A tyrosine stands at the start of a helix in the target, a rhodanese-like domain-containing protein from Aquimarina. Its ring offers a surface to pack against, and the loop just before it offers backbone groups for hydrogen bonds.

The target sequence is: MKKIFLLIALAIVSTCMGQQTKALQRVGFATLKNEINISETIQLVDVRTKKEFSSGAIERAINIPIENKEKFKQQVQHLNKNKPIYVYCHSGYRSKVASAILRDLNFKYIYDFSGGWKLWSQMTFK

The starting design, a minibinder of 66 residues, is: QQQEEEEEELYEVQNQVFRLLTPIYLQAAKQNGGNDDDDDKLLVEFDELFDRMTDEQLRERRQQQQ

Structure prediction before any mutation:
């Protein structure tokens, strides 16, 4: 058998696996804060309830609540799947659920700010 | 530097708590099936539980590091 076909097949598999592992990543406070400051068109999604969002939110965030999963799926289809999307909630559970849904909807660059509003408010208001 | 280490520790604990809670959440959501309002409230309740468990595990972890 030709070793060249095996090497090509291994390279294809490695590329696909690498692409999948990069789709969903964690982002920290400093990186998110910098991206908010420099990006002209950041896709920053607060998946908390409408009531929570109205009580205080990260600047430039839009609210797409995850509590109604079918409505969440519909609303995120209006976003650009080929651009970075940053998601957060209060404490990290809801944003992990939302991130899994976004991955299943083929968003290519998903960043979970797992510290959430809890961490953000601690860092910015004290 | 120190903040990045604290966030990495938070993420590790969050992943542990997430793995623990998600099967319980899915089972509870299955029992509530058919009513979107009940399922929506369930997810918020599990986020609150996740927050408390994560905080408790971080406190325990930091006590053991002394």
């Amino acid at each position: 058998m030709k070793k060249i076909f095996l090497l090509i097949a291994l390279a294809i598999v490695s590329t696909c696996m690498g692409q999948q592992t990069k789709a969903l990543q964690r982002v920290g406070f400093a990186t998110l804060k910098n991206e908010i400051n420099i990006s002209e068109t950041i896709q920053l999604v607060d998946v908390r309830t409408k009531k929570e969002f109205s009580s205080g939110a990260i600047e430039r965030a839009i609210n797409i609540p995850i509590e109604n999963k079918e409505k969440f799926k519909q609303q995120v289809q209006h976003l650009n799947k080929n651009k970075p999307i940053y998601v957060y909630c209060h404490s990290g559970y809801r944003s992990k659920v939302a991130s899994a849904i976004l991955r299943d909807l083929n968003f290519k660059y998903i960043y979970d700010f797992s510290g959430g509003w809890k961490l953000w408010s601690q860092m910015t208001f004290k | 530097q120190q903040q990045e280490e604290e966030e990495e520790e938070l993420y590790e604990v969050q992943n542990q708590v997430f793995r623990l809670l998600t099967p319980i959440y899915l089972q509870a959501a299955k029992q509530n099936g058919g009513n979107d309002d009940d399922d929506d409230k369930l997810l918020v309740e599990f986020d609150e539980l996740f927050d408390r468990m994560t905080d408790e595990q971080l406190r325990e972890r930091r006590q053991q590091q002394q």

That tyrosine is the target's Y93, and both binder helices meet it. Every structure and binding outcome here is a computer prediction, with nothing measured in an experiment. Each trial edits the best binder so far, called the parent, and is compared with it.

## Trial 1: E7Q+D40N+F50Y

The binder's E7 rests against target G28 and L119 and hydrogen-bonds to the F29 backbone. Its D40 meets target E67 and the N68 backbone, while its F50 covers target S91, G92 and Y93. Does E7Q+D40N+F50Y improve predicted binding?

No, it is predicted to be far worse. Y50 keeps the old ring's contacts, but Q7 loses G28 and N40 loses N68. Hydrogen bonds from binder Y25 to target K69 and binder D51 to target S91 also vanish. Small losses may add up, though no single edit can be blamed.

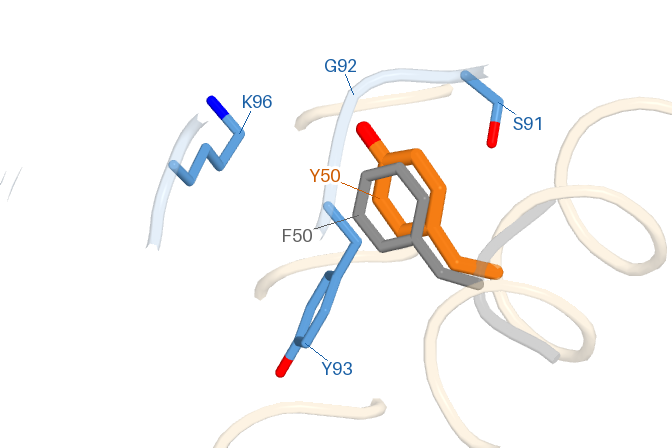
F50Y beside target S91, G92, Y93 and K96, with the old side chain gray, the new one orange and target residues blue. Dashes in these pictures mark polar contacts in a single prediction; some don't hold up in repeat predictions, and the text doesn't count them.

## Trial 2: R19A+D47E

Binder R19 has no steady partner on the target. D47, on the second helix, hydrogen-bonds to the backbone of target Y93 and R94 and forms a salt bridge with R94. Is predicted binding up, down or flat after R19A+D47E?

Down, a long way, and the binder can no longer be placed reliably. Aspartate suits the exposed backbone at the start of a helix, and the longer glutamate may fit less easily, although R19A could also contribute.

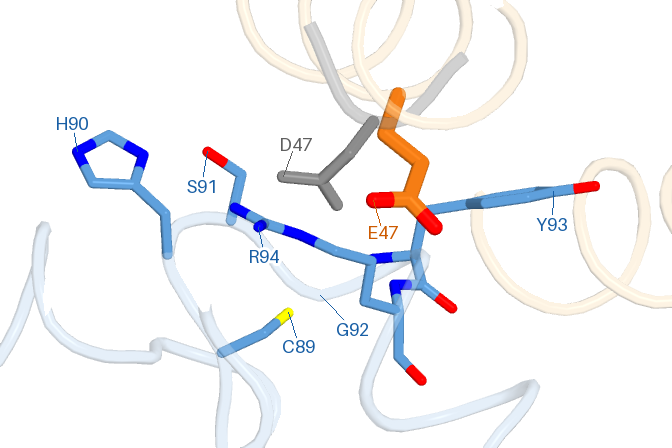
D47E, laid onto the parent's pose, beside target residues C89 through R94.

## Trial 3: Y11F+Y25F+D40Q

The binder's Y11 leans on target R26, its Y25 hydrogen-bonds to target K69, and its D40 meets target E67 and N68. Does Y11F+Y25F+D40Q make a weaker binder in the prediction?

Yes, a much weaker one, with no dependable arrangement on the target. Phenylalanine lacks the hydroxyl that could bond to K69, and glutamine changes both length and charge at position 40, but we cannot tell which matters.

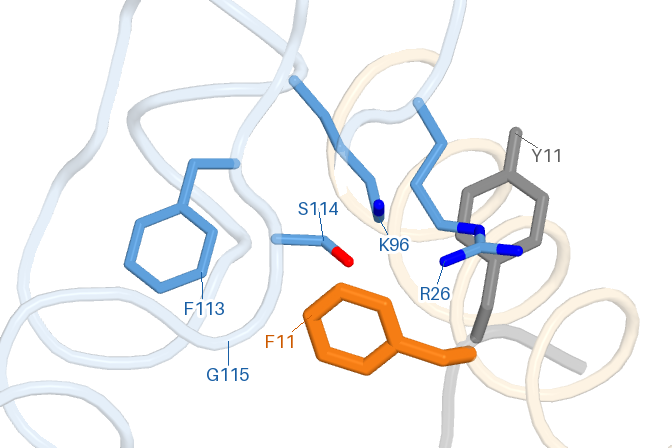
Y11F, superimposed on the parent's pose, with target R26, K96 and S114.

## Trial 4: Y11K+T22K

On the binder's first helix, Y11 lies against target R26 and T22 hydrogen-bonds to target Y93. Could you say whether Y11K+T22K is a favorable change?

It is strongly unfavorable for predicted binding, and the binder's position becomes uncertain. One plausible reason is repulsion, since the lysines arrive on a helix that already faces the target's positive R26, K69 and K96.

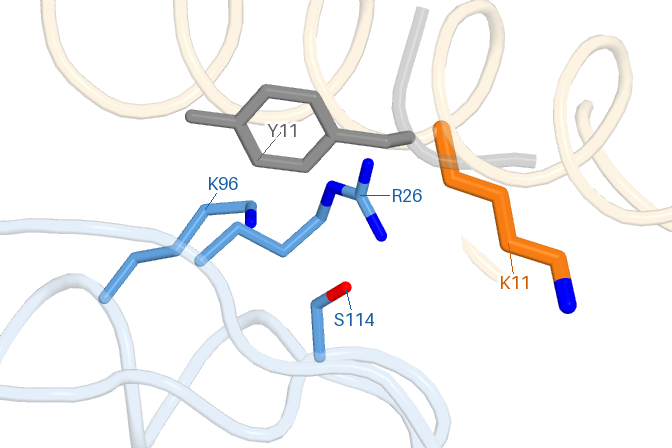
Y11K, laid onto the parent's pose, with target R26, K96 and S114.

## Trial 5: A29E+D40G

Binder A29 makes no lasting target contact, while D40 sits against target E67 and bonds to the N68 backbone. What would you expect from A29E+D40G?

Expect stronger binding, according to the prediction. E29 forms a salt bridge with target K69, and G40 bonds backbone to backbone with E67. Binder D47 gains hydrogen bonds to the target backbone at S91 and G92, and binder Y25 settles against Y93. Adding an acid near a lysine and removing one near a glutamate both make electrostatic sense, so either may help. Both edits are carried forward in the new parent.

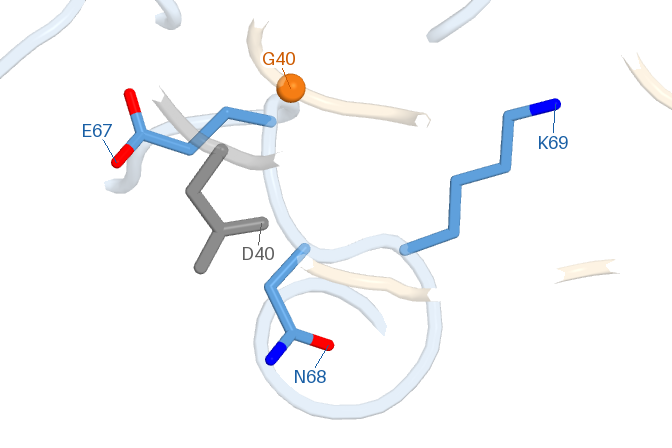
D40G beside target E67, N68 and K69.

## Trial 6: L10F+D47Y+D51K

The binder's L10 grazes target G115. Its D47 holds the target backbone from S91 to Y93 and pairs with R94, while its D51 touches S91 and pairs with K118. How does L10F+D47Y+D51K look for binding?

Very poor: predicted binding falls steeply, and no trustworthy complex emerges. The acids of both salt bridges are gone. A bulky ring probably crowds the loop, and the lysine may repel K118.

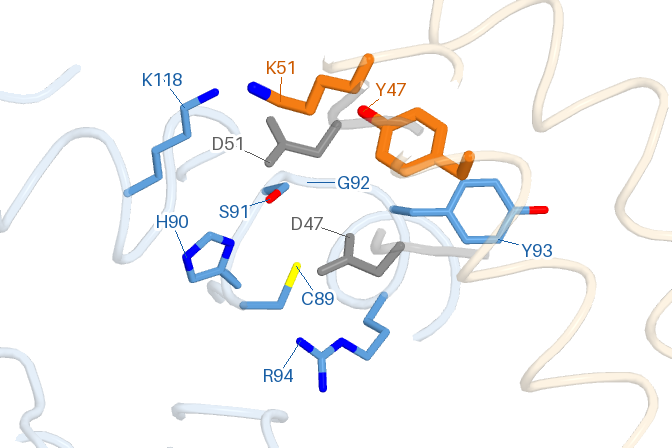
D47Y+D51K, overlaid on the parent's pose, with target C89 through R94 and K118.

## Trial 7: D47E+Q57L

Binder D47 engages the target from S91 to R94, whereas Q57, farther along the same helix, has no regular contact. Does D47E+Q57L make predicted binding better?

No, it stays about the same, and the parent is retained. E47 keeps the R94 salt bridge, with its backbone bonds shifted to G92, Y93 and R94. Elsewhere, gains such as a salt bridge from binder E4 to target R26 accompany losses such as binder F50's contact with S91. Glutamate can therefore fit here, at least in this setting.

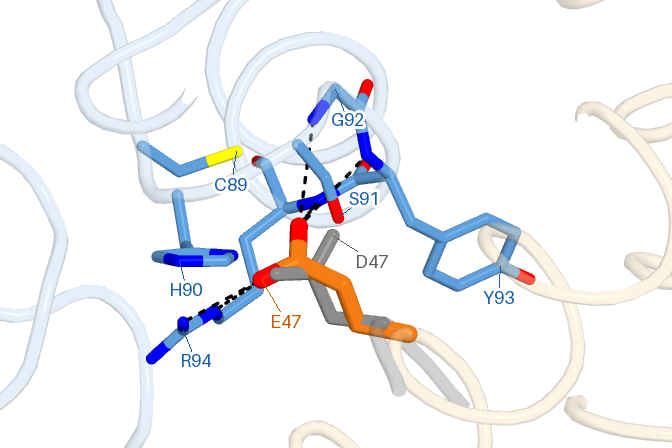
D47E beside target residues C89 through R94.

## Trial 8: Y11F+G40D+D47E

The binder's Y11 touches target R26, its G40 bonds to the E67 backbone, and its D47 pairs with R94. Does Y11F+G40D+D47E send predicted binding up, down or nowhere?

Sharply down, leaving no reliable contacts to read. Since this parent tolerates D47E in trial 7, suspicion falls on the acid restored near E67, the hydroxyl lost at position 11, or the combination.

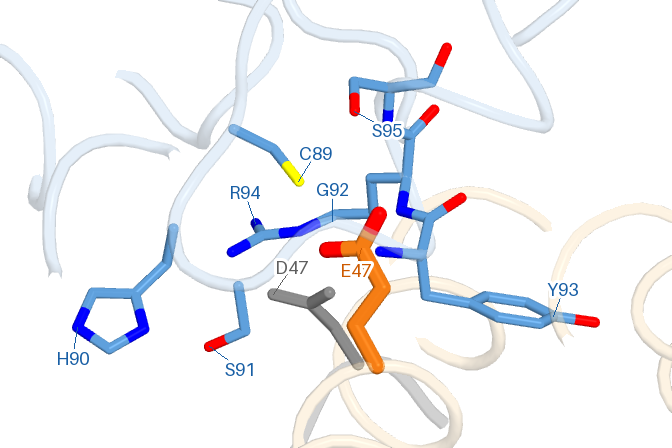
D47E, laid onto the parent's pose, with target residues C89 through S95.

## Trial 9: N15K+F18I

Binder N15 only brushes target K96, while F18, a helical turn away, lies against target Y93 and K96. Does N15K+F18I weaken predicted binding?

Yes, it does. I18 still reaches both residues, but K15 finds no steady partner. Binder T22 loses its hydrogen bond to Y93, and binder Y25 loses both K69 and Y93. A branched side chain may seat the helix differently from a flat ring, and a lysine near K96 may push it away.

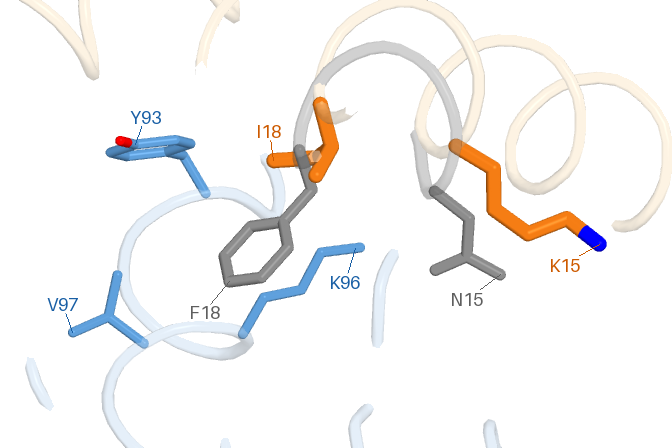
N15K+F18I with target Y93, K96 and V97.

## Trial 10: Q14K+Y25L+D39Y

The binder's Q14 hydrogen-bonds to the target backbone at S91 and S114 and to the S114 side chain. Its Y25 meets target K69 and Y93, and its D39 skims E67. Would you call Q14K+Y25L+D39Y favorable?

No, the prediction is unfavorable. K14 keeps only the backbone bonds, L25 keeps only Y93, and Y39 rests against K69. Binder D47 also loses its bonds to S91 and G92. Glutamine both donates and accepts hydrogen bonds, whereas lysine only donates, which may explain part of the decline.

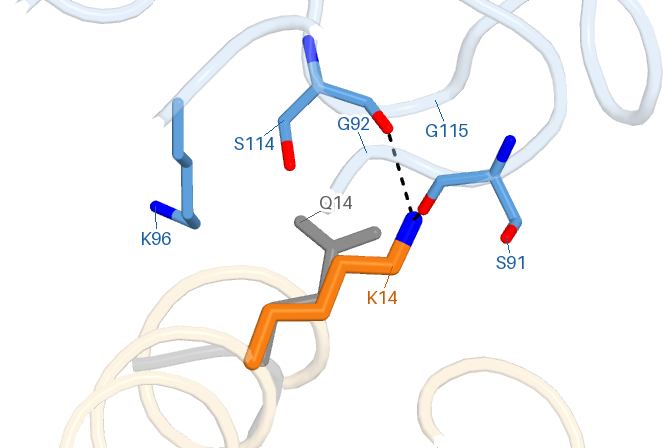
Q14K among target S91, G92, K96, S114 and G115.

## Trial 11: Y11A+Y25R+D36E

The binder's Y11 contacts target R26, its Y25 meets K69 and Y93, and its D36 touches N68. What should we expect from Y11A+Y25R+D36E?

Expect better predicted binding, which makes this the new parent. A11 still touches R26, R25 lies along Y93 and hydrogen-bonds to it, and binder F18 now reaches target V97. Yet R25 is near the like-charged K69, E36 is near target E70, and binder E8 loses a salt bridge to R26. A better fit of the first helix around Y93 may outweigh these costs, but the contacts explain the gain only partly.

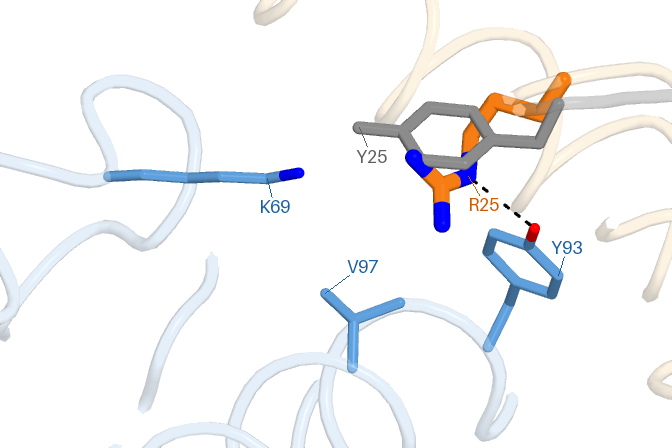
Y25R with target K69, Y93 and V97.

## Trial 12: Q3W+F18Q+F50H

The binder's Q3 touches target M123. Its F18 covers target Y93, K96 and V97, and its F50 covers S91, G92 and Y93. How does Q3W+F18Q+F50H look?

Poor, as predicted binding deteriorates. W3 retains M123, but Q18 loses V97, H50 keeps only Y93, and binder D51 loses its hydrogen bond to S91. The polar replacements probably cover this surface less well than the phenylalanines.

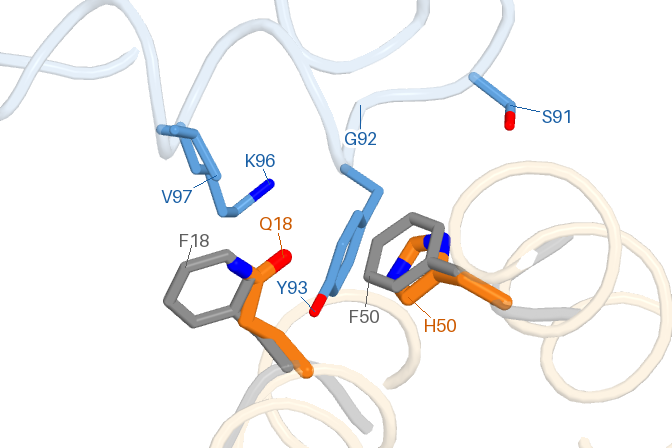
F18Q+F50H with target S91, G92, Y93, K96 and V97.

## Trial 13: V44F+D47E+E60L

On the binder's second helix, V44 makes glancing contact with target T49 and R94, D47 holds the Y93 backbone and pairs with R94, and E60 has no steady partner. Up, down or flat for V44F+D47E+E60L?

Predicted binding is far down, and the binder finds no convincing placement. Enlarging two neighbors that both face R94 may overcrowd that spot, though this remains a guess.

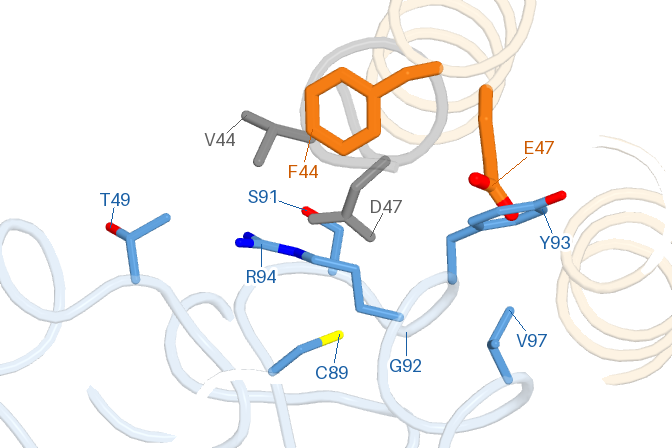
V44F+D47E, superimposed on the parent's pose, with target T49, S91, G92, Y93 and R94.

## Trial 14: E7R+L21V

Binder E7 lies against target G28 and L119 and bonds to the F29 backbone, while binder L21 just reaches Y93. Does E7R+L21V give a weaker predicted binder?

Yes, weaker. V21 makes fuller contact with Y93, but R7 merely grazes G28. Binder Q3 leaves target M123, and binder F18 leaves V97. An arginine side chain cannot accept a hydrogen bond from a backbone amide, so this end of the helix probably loses an anchor.

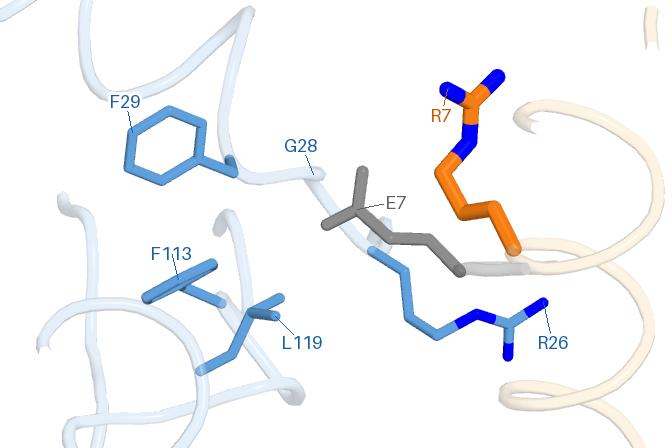
E7R with target R26, G28, F29 and L119.

## Trial 15: N15D+D47E

Binder N15 lightly touches target K96, and binder D47 sits against Y93 and R94. Could you say whether N15D+D47E is favorable?

It is highly unfavorable in the prediction, with the complex too uncertain to interpret. An acid near K96 sounds attractive and D47E sounds conservative, so simple charge matching does not explain this result.

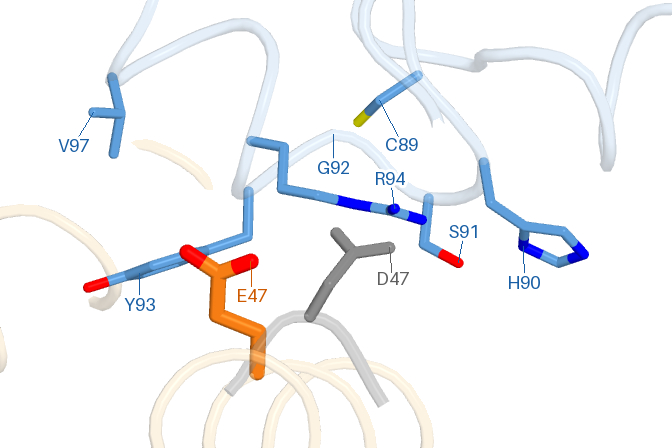
D47E, overlaid on the parent's pose, with target C89 through R94 and V97.

## Trial 16: N15D+F46H

The binder's N15 is at the fringe of target K96, and its F46 presses against Y93. What would you expect of N15D+F46H?

Expect much weaker binding, the prediction says. D15 does form a salt bridge with K96, and H46 still meets Y93, but hydrogen bonds from binder T22 to Y93 and binder D51 to target S91 disappear. Histidine may be too polar here, or N15D, shared with the previous trial, may cost more than its salt bridge returns.

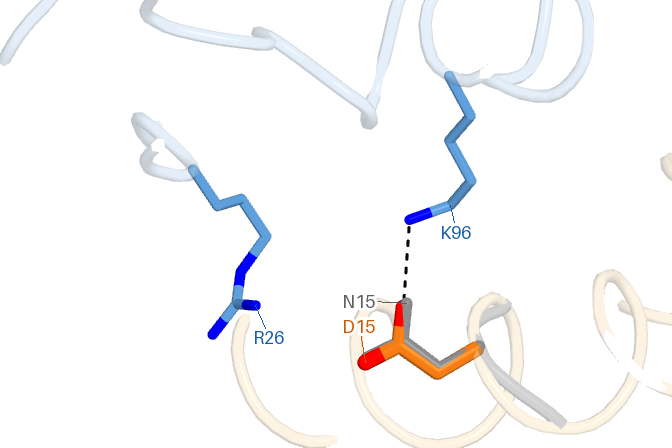
N15D with target R26 and K96.

## Trial 17: E7Q+D47N

The binder's E7 bonds to the backbone of target F29, and its D47 bonds to that of Y93 while pairing with R94. How does E7Q+D47N look for binding?

Very poor: predicted binding drops greatly, and the binder's placement is unresolved. These amides nearly preserve the acids' shapes, which suggests that negative charge matters at one or both positions.

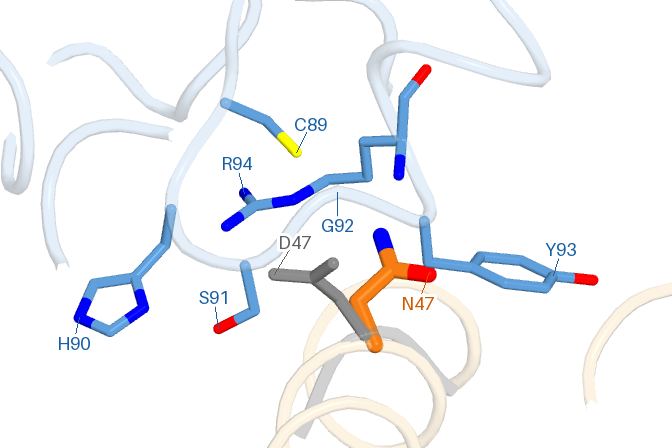
D47N, laid onto the parent's pose, beside target residues C89 through R94.

## Trial 18: Q1S+F18Y+R25E

Binder Q1 has no stable target contact. Its neighbors down the chain do: F18 meets target Y93, K96 and V97, and R25 bonds to Y93 near K69. Does Q1S+F18Y+R25E improve predicted binding?

No, it is roughly unchanged, so the parent stays. Y18 keeps Y93 and K96 but loses V97. E25 touches and hydrogen-bonds to Y93 as arginine does, without forming a salt bridge to K69. Reaching Y93 may matter more than charge at position 25, although the edits could be offsetting one another.

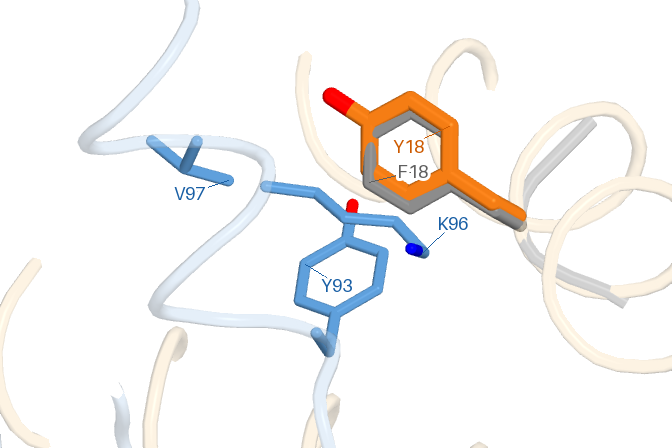
F18Y with target Y93, K96 and V97.

## Trial 19: L21M+E29L

The binder's L21 skims target Y93, and its E29 forms a salt bridge with K69. Is predicted binding up, down or flat after L21M+E29L?

Down, by a large margin. M21 lies more fully against Y93, but L29 has no steady partner, and binder T22 loses its bond to Y93. Removing the E29 salt bridge is a plausible cause, even though binder D39 now pairs with K69. Methionine may also disturb the fit around T22.

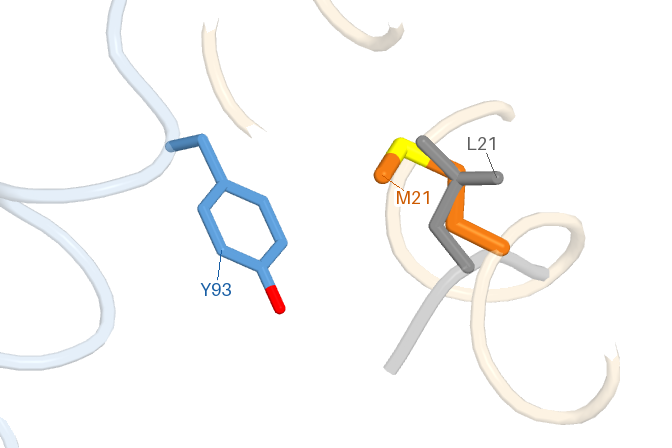
L21M beside target Y93.

## What the target asks of a binder

The best design is the one from trial 11, which carries Y11A+Y25R+A29E+D36E+D40G. It is predicted to bind far better than the start, with a confidently modeled interface.

Its sequence is: QQQEEEEEELAEVQNQVFRLLTPIRLQAEKQNGGNEDDDGKLLVEFDELFDRMTDEQLRERRQQQQ

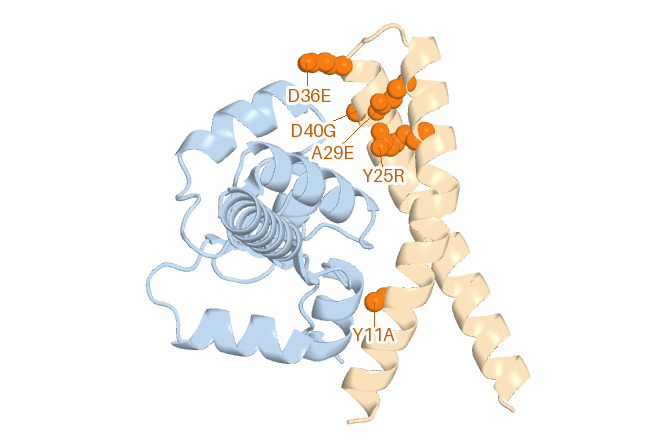
The whole final complex, with the target pale blue, the binder pale orange and side chains that differ from the start as orange spheres.

So what do the predictions favor? Because the edits always come in groups, the answer for each position is an inference. At the center, they favor surrounding target Y93 with large rings at binder positions 18, 46 and 50, preferably phenylalanine, though tyrosine appears tolerable at 18. Binder T22 and a long polar side chain at 25 add hydrogen bonds to Y93.

They also favor polar groups that meet the target's backbone: glutamate at binder position 7, glutamine at 14 and aspartate at 47. Around these, binder E29 pairs with target K69, and binder D51 and D55 pair with target K118. Small residues suffice at binder positions 11 and 40.

The predictions discourage neutralizing or reversing the acids at 7, 29, 47 and 51, replacing the central rings with smaller or more polar side chains, and adding lysines opposite the target's positive residues. Even lengthening D47 to glutamate is risky, being tolerated in one combination and accompanying a large predicted loss in all the others.